# Side-chain swaps in a minibinder for a Cylindrospermum antitoxin

The target was the addiction module antitoxin from Cylindrospermum.

Target sequence: MKLVWSPTSKRHLVAIKEYLVDRNPKTAESVILAIQSSAKALKKTPFIGRPGRVEGTRELVIQKTSFIVVYSVTERVEILAVIHSSRMWPDSFST

Starting binder: MSPEQRELLRELAEVLRRLDRSSASYRRVRRLYRRLRRASPSEEIRAVEAVAGSFLKLAADARDPAQRRLFRQMDGSAADKLIRLLIRERRRRR

Predicted starting complex, target first:
Amino acid sequence: MKLVWSPTSKRHLVAIKEYLVDRNPKTAESVILAIQSSAKALKKTPFIGRPGRVEGTRELVIQKTSFIVVYSVTERVEILAVIHSSRMWPDSFST
Amino acid sequence: MSPEQRELLRELAEVLRRLDRSSASYRRVRRLYRRLRRASPSEEIRAVEAVAGSFLKLAADARDPAQRRLFRQMDGSAADKLIRLLIRERRRRR
Repeated sequence: MKLVWSPTSKRHLVAIKEYLVDRNPKTAESVILAIQSSAKALKKTPFIGRPGRVEGTRELVIQKTSFIVVYSVTERVEILAVIHSSRMWPDSFST
Repeated sequence: MSPEQRELLRELAEVLRRLDRSSASYRRVRRLYRRLRRASPSEEIRAVEAVAGSFLKLAADARDPAQRRLFRQMDGSAADKLIRLLIRERRRRR
């Protein structure tokens, strides 16, 4: 299945990298690679993410980061946004 | 004006009513409100995206727990509206 990154999701990756570079350049690259690598797996397993808060979307939590990939599955996987997990991650993963 | 834009403007207005008018947070939210109110259809997604990004930062910096909760709620609401706009835009192009 094809994987496409929306213009908005590409802006989010740039913004995330820029923010992290100011704090720790080595960490910035590893976080971006983790996001990209985890999203690439959706080509083979498009439904591994949970149903998203917004109808018609799914959400993939990127392990060991604070980020969530929001995507849709139609004839292809489209990455819609990469957002910070705070809105879905109050104080623990159990809630 | 889209439902998302209208709803988010109402929510931003409520936040402005709760904030100290002399605070940096008030000034930042007021700028977001004005940008969103003035946004053309072609500017709407970027204006909503800016709201979500700003409230994420505001929540991280908030020292008052009630304000932190309010800003987190706004971040979530804006992010959801952004995603709804993105899905709608994609369906329109099909």

Every structure and every effect on binding described here came from computation, and none was measured in an experiment.

## The end of helix 4

The first candidate, R90K, was predicted to perform better against the target than the starting design. In binder helix 4, R90 had formed a salt bridge with target E78 and a hydrogen bond to target T74, but lay near the like charge of target R76. K90 kept only the salt bridge, while binder I83 gained packing against the target's own I83. Reduced repulsion may have helped. This candidate became the running best.

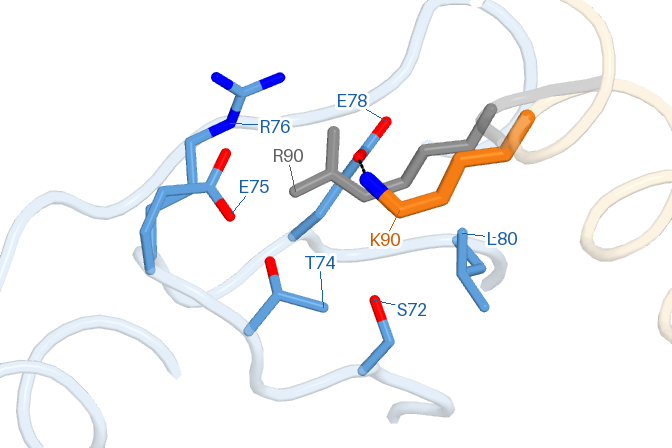
R90K is shown with target T74, R76 and E78, with the old side chain gray, the new one orange and target residues blue. Dashes in these pictures mark polar contacts in a single prediction; some don't hold up in repeat predictions, and the text doesn't count them.

## Helix 3 and its neighbours

The swaps R46D/L70F were computed to be strongly destabilizing for binding. In helix 3, binder R46 had rested against target R11 despite their like charges, whereas D46 found no lasting partner. In helix 4, F70 met target F93 as leucine had. Binder E49, L56 and I83 also lost packing. Neither swap could be blamed alone, and both were dropped.

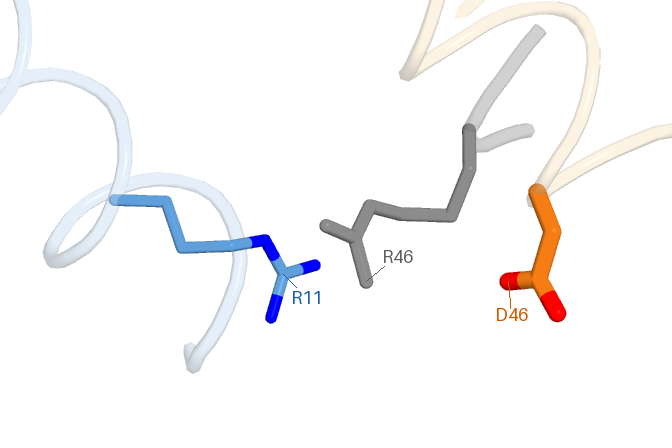
R46D is shown beside target R11.

With L56F included, the binder was expected to outbind the running best. Leucine at this helix 3 position had touched target H84, and phenylalanine reached target Y19 as well. The larger ring probably suited these two aromatic neighbours, enough to offset the loss of binder I83 packing and of a salt bridge from binder D80 to target R87. L56F was carried forward with R90K.

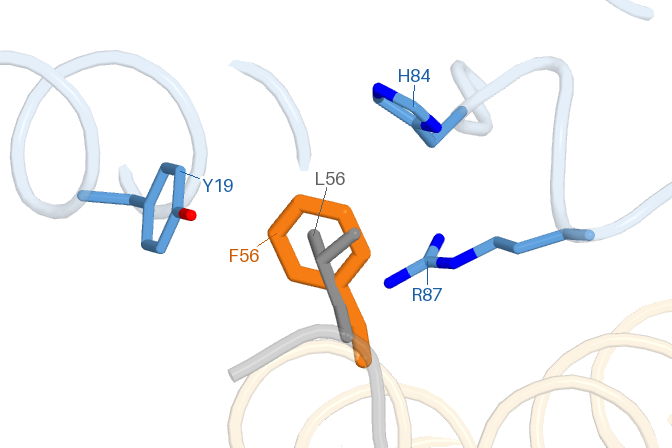
L56F is shown with target Y19, H84 and R87.

The R46T/G76Y form performed far worse than the running best in the prediction. T46 gave up the contact with target R11. In helix 4, G76 had only grazed target R87 and P90, while Y76 packed against and hydrogen-bonded to target R53. Elsewhere, binder I87 gained contact with target L80, and binder Q73 lost its packing on target F93. Losing R46 or adding bulk at a glycine could each have been costly, and the pair was discarded.

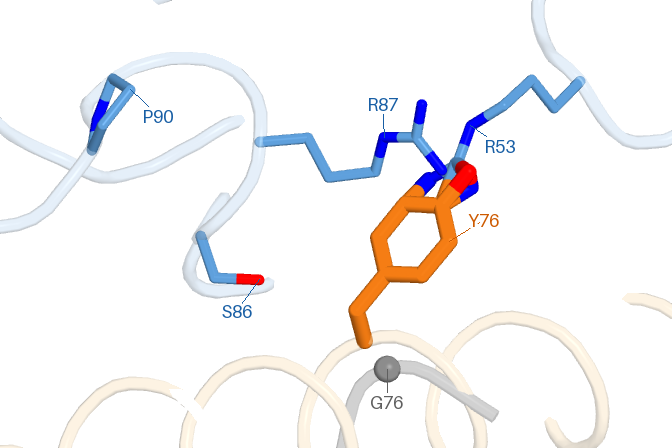
G76Y is shown with target R53, S86, R87 and P90.

The computed verdict on I45L/R94E was neutral for binding. Either side chain at position 45 of helix 3 merely brushed target T8. Reversing the charge of the binder's last residue removed a salt bridge to target E75, suggesting that this terminal pairing contributed little. Neither swap was kept.

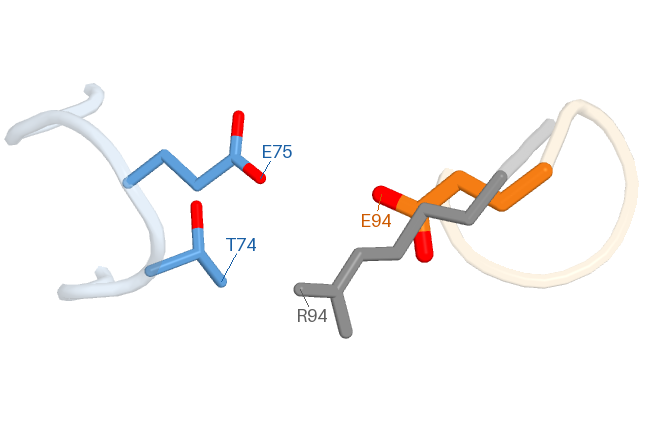
R94E is shown beside target T74 and E75.

Carrying R46K/E49V, the binder was predicted to fall far short of the running best. Binder R46 had lain against target R11, and E49, a turn along helix 3, had made a salt bridge to that arginine and a hydrogen bond to target H12. Valine can supply neither bond, a plausible source of the loss. However, this candidate could not be placed reliably on the target, so its contacts remained unknown. It was set aside.

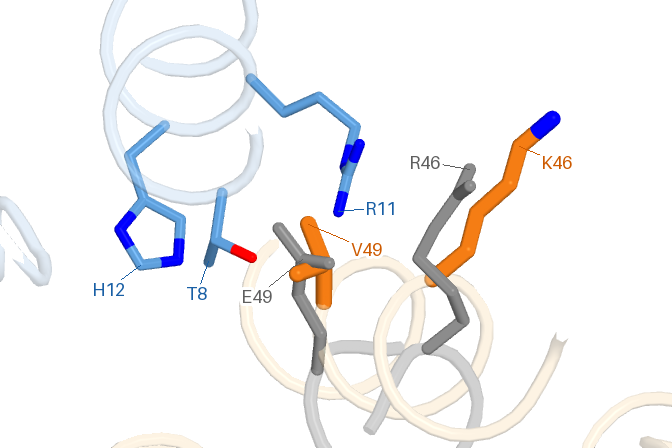
R46K/E49V is shown with target T8, R11 and H12.

In the model, the F56Y/Q73N form fared far worse than the running best and was not retained. Y56 still touched target H84 but exchanged target Y19 for R87. In helix 4, Q73 had packed against target F93, while the shorter N73 only skimmed target P90, D91 and F93. The added hydroxyl may have displaced the ring at position 56, though this pair alone could not establish that.

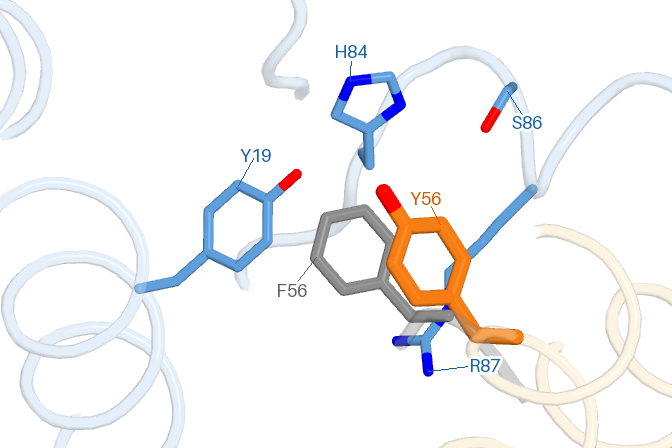
F56Y is shown with target Y19, H84, S86 and R87.

## Helix 4 along the target's strands and tail

The swaps D75Y/K90Q were predicted to be strongly stabilizing for binding. Binder D75 had formed a salt bridge with target R87. Y75 instead lay against target H84 and R87 and hydrogen-bonded to the H84 backbone, while binder D80 regained its bridge to R87. K90, which in the running best paired with target E78 but sat near target R76, gave way to a glutamine that hydrogen-bonded to target S72 and E78.

Added aromatic packing and polar bonding without charge repulsion could both have contributed, but their shares could not be separated. The running best now carried F56, Y75 and Q90.

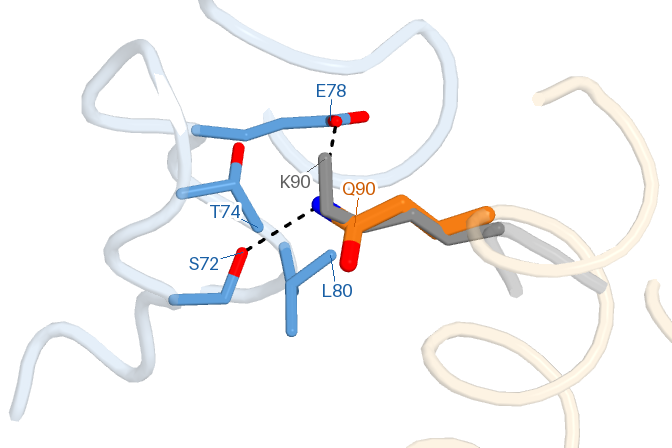
K90Q is shown with target S72, T74, E78 and L80.

With R72K, the binder was expected to track the running best closely. Lysine settled against target S86, which arginine had scarcely reached. The charge was unchanged and the added contact apparently mattered little, so R72 stayed.

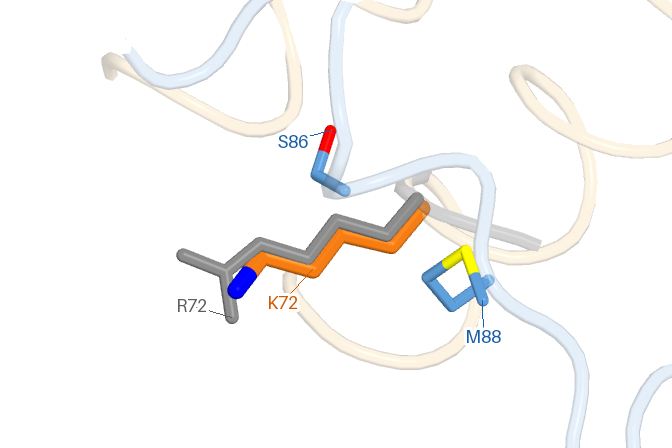
R72K is shown beside target S86 and M88.

The Q73L form was modelled as performing on a par with the running best. A hydrogen bond to target S92 gave way to packing against target M88, S92 and F93, and binder R72 also reached M88. Nonpolar contact seemed to repay the lost bond and no more, and the swap was not adopted.

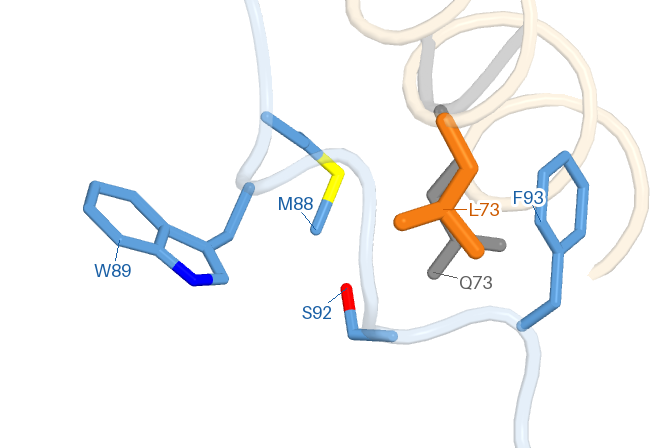
Q73L is shown with target M88, W89, S92 and F93.

## The patches around target H12 and T57

The predicted effect of E49T was destabilizing for binding. Glutamate had reached from helix 3 to form a salt bridge with target R11 and a hydrogen bond with target H12. The short, neutral threonine made only glancing contact with target T8 and H12. Consistent with the earlier valine candidate, this suggested a need for glutamate's reach and charge, and E49 was retained.

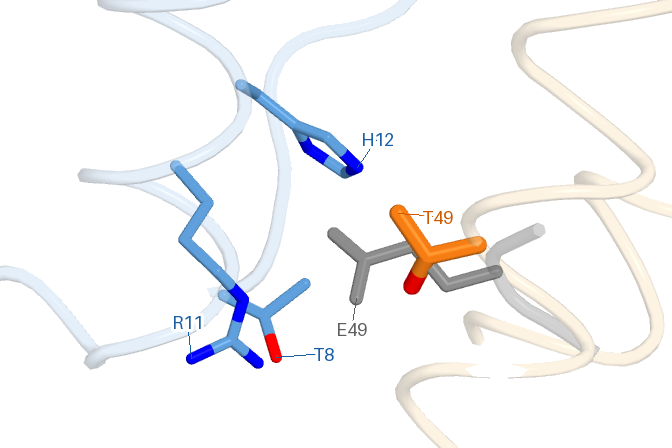
E49T is shown with target T8, R11 and H12.

With I87Q in helix 4, the binder was expected to underperform the running best. Isoleucine had packed against target T57, whereas glutamine touched target G56 and hydrogen-bonded to the backbone of target E55 and G56. An amide must shed water to make such bonds, so they probably failed to compensate for the lost nonpolar packing. I87 stayed.

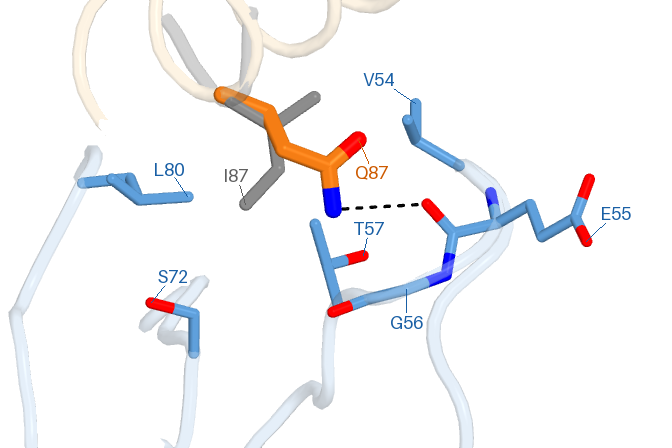
I87Q is shown with target E55, G56, T57 and L80.

## Polar positions on helices 2, 3 and 4

The Q73N form matched the running best in the prediction and was not kept. Shortening this helix 4 side chain removed the hydrogen bond to target S92 and left a faint contact with target P90. This tolerance pointed to F56Y as the likelier cause of the F56Y/Q73N loss, although the running best had changed in between.

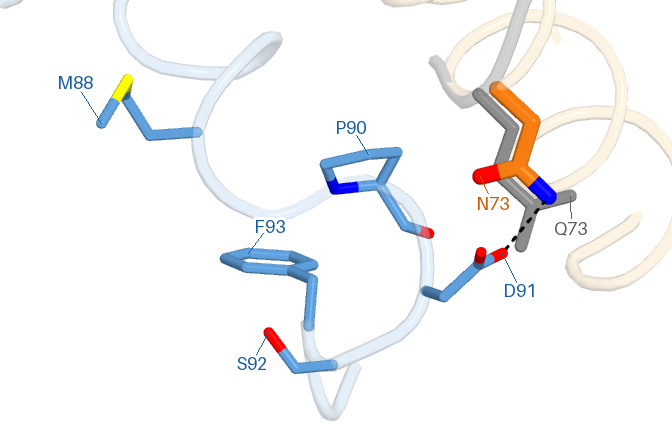
Q73N is shown with target P90, D91, S92 and F93.

For D61Q, the computed verdict was neutral for binding. The helix 3 aspartate had formed a salt bridge with target R23, and glutamine held no stable contact. That bridge appeared dispensable, perhaps because water competed for both charges. The running best was unchanged.

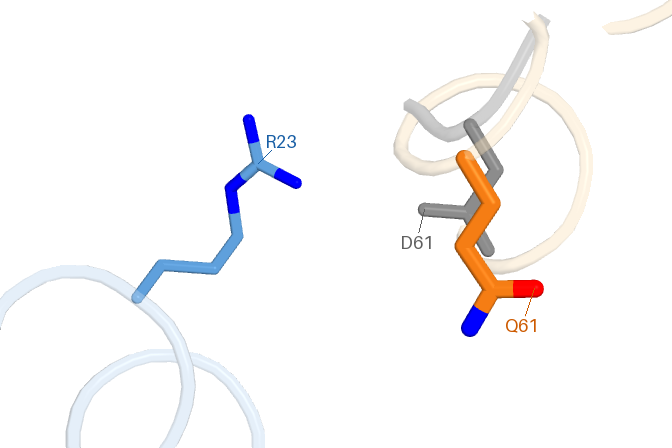
D61Q is shown beside target R23.

A binder carrying R37K was predicted to stay level with the running best. Neither side chain at this helix 2 position engaged the target consistently, so the conservative swap had little to alter. It was not carried forward.

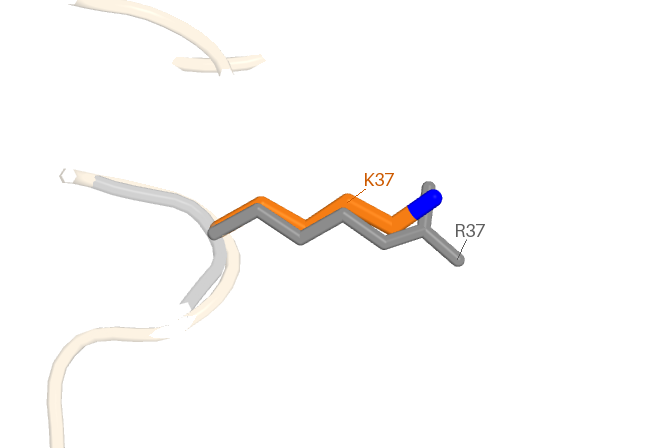
R37K is shown with no target residue near enough to draw.

The S77A form was computed to perform about as well as the running best. Serine in helix 4 had no persistent target partner, and alanine came just within reach of target F93, apparently too lightly to matter. S77 remained.

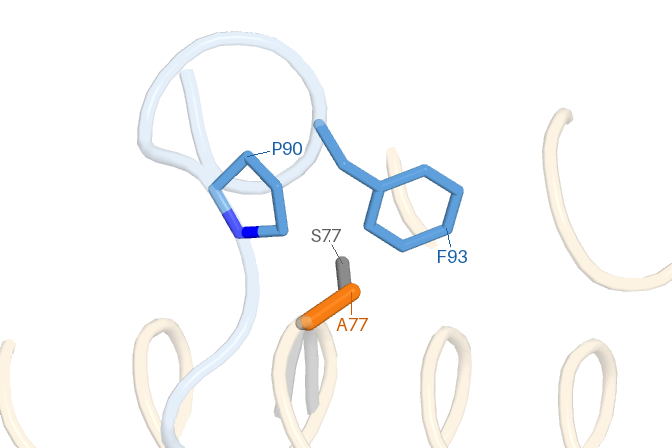
S77A is shown with target P90 and F93.

The swaps D61Y/Q90V were modelled as strongly destabilizing for binding. Y61 replaced the salt bridge to target R23 with a hydrogen bond to target D22. V90 lost the hydrogen bonds to target S72 and E78 and hardly met that surface, while binder E49 lost its bond to target H12. Since D61Q had been tolerated, Q90V was the likelier cause, but a penalty from the bulky tyrosine could not be excluded. Both were dropped.

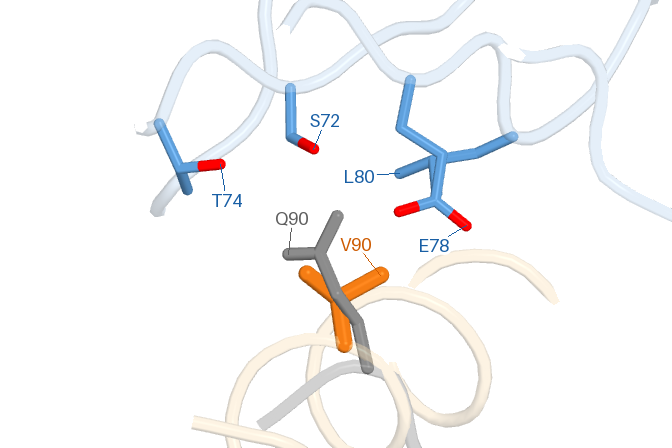
Q90V is shown with target S72, T74, E78 and L80.

## The whole interface

The best design overall differed from the start by L56F/D75Y/R90Q. It was predicted to bind far better than the starting binder, and its interface was modelled with confidence.

Final binder: MSPEQRELLRELAEVLRRLDRSSASYRRVRRLYRRLRRASPSEEIRAVEAVAGSFFKLAADARDPAQRRLFRQMYGSAADKLIRLLIREQRRRR

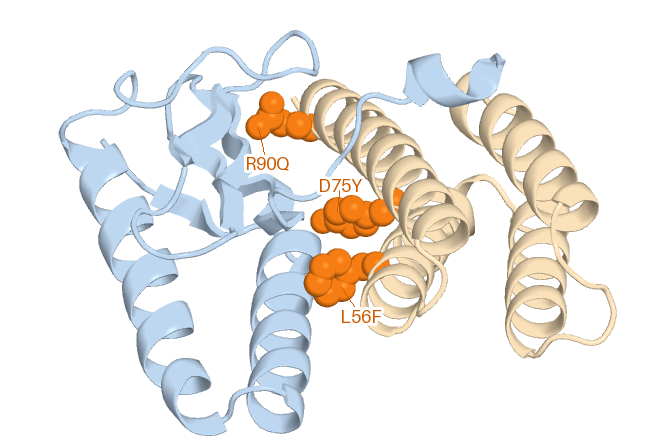
The final complex is shown with the target pale blue, the binder pale orange and the side chains that differ from the start as orange spheres.

On binder helix 3, the predictions favored glutamate at position 49 for target R11 and H12, and phenylalanine at 56 for target Y19 and H84. On helix 4, they favored nonpolar isoleucine at 87 against target T57 and, as a pair, tyrosine at 75 against target H84 and R87 with a neutral hydrogen-bonding glutamine at 90 for target S72 and E78. Binder D80 paired with target R53 and R87, and binder I83, R84 and L86 added packing, though these positions were never varied.

Binder positions 37, 45, 61, 72, 73, 77 and 94 each tolerated at least one swap without gain. The predictions argued against a short, uncharged residue at 49 or a polar amide at 87. Less certainly, because the evidence came from paired swaps, they also favored keeping R46 and avoiding tyrosine at 56 or 76 and valine at 90.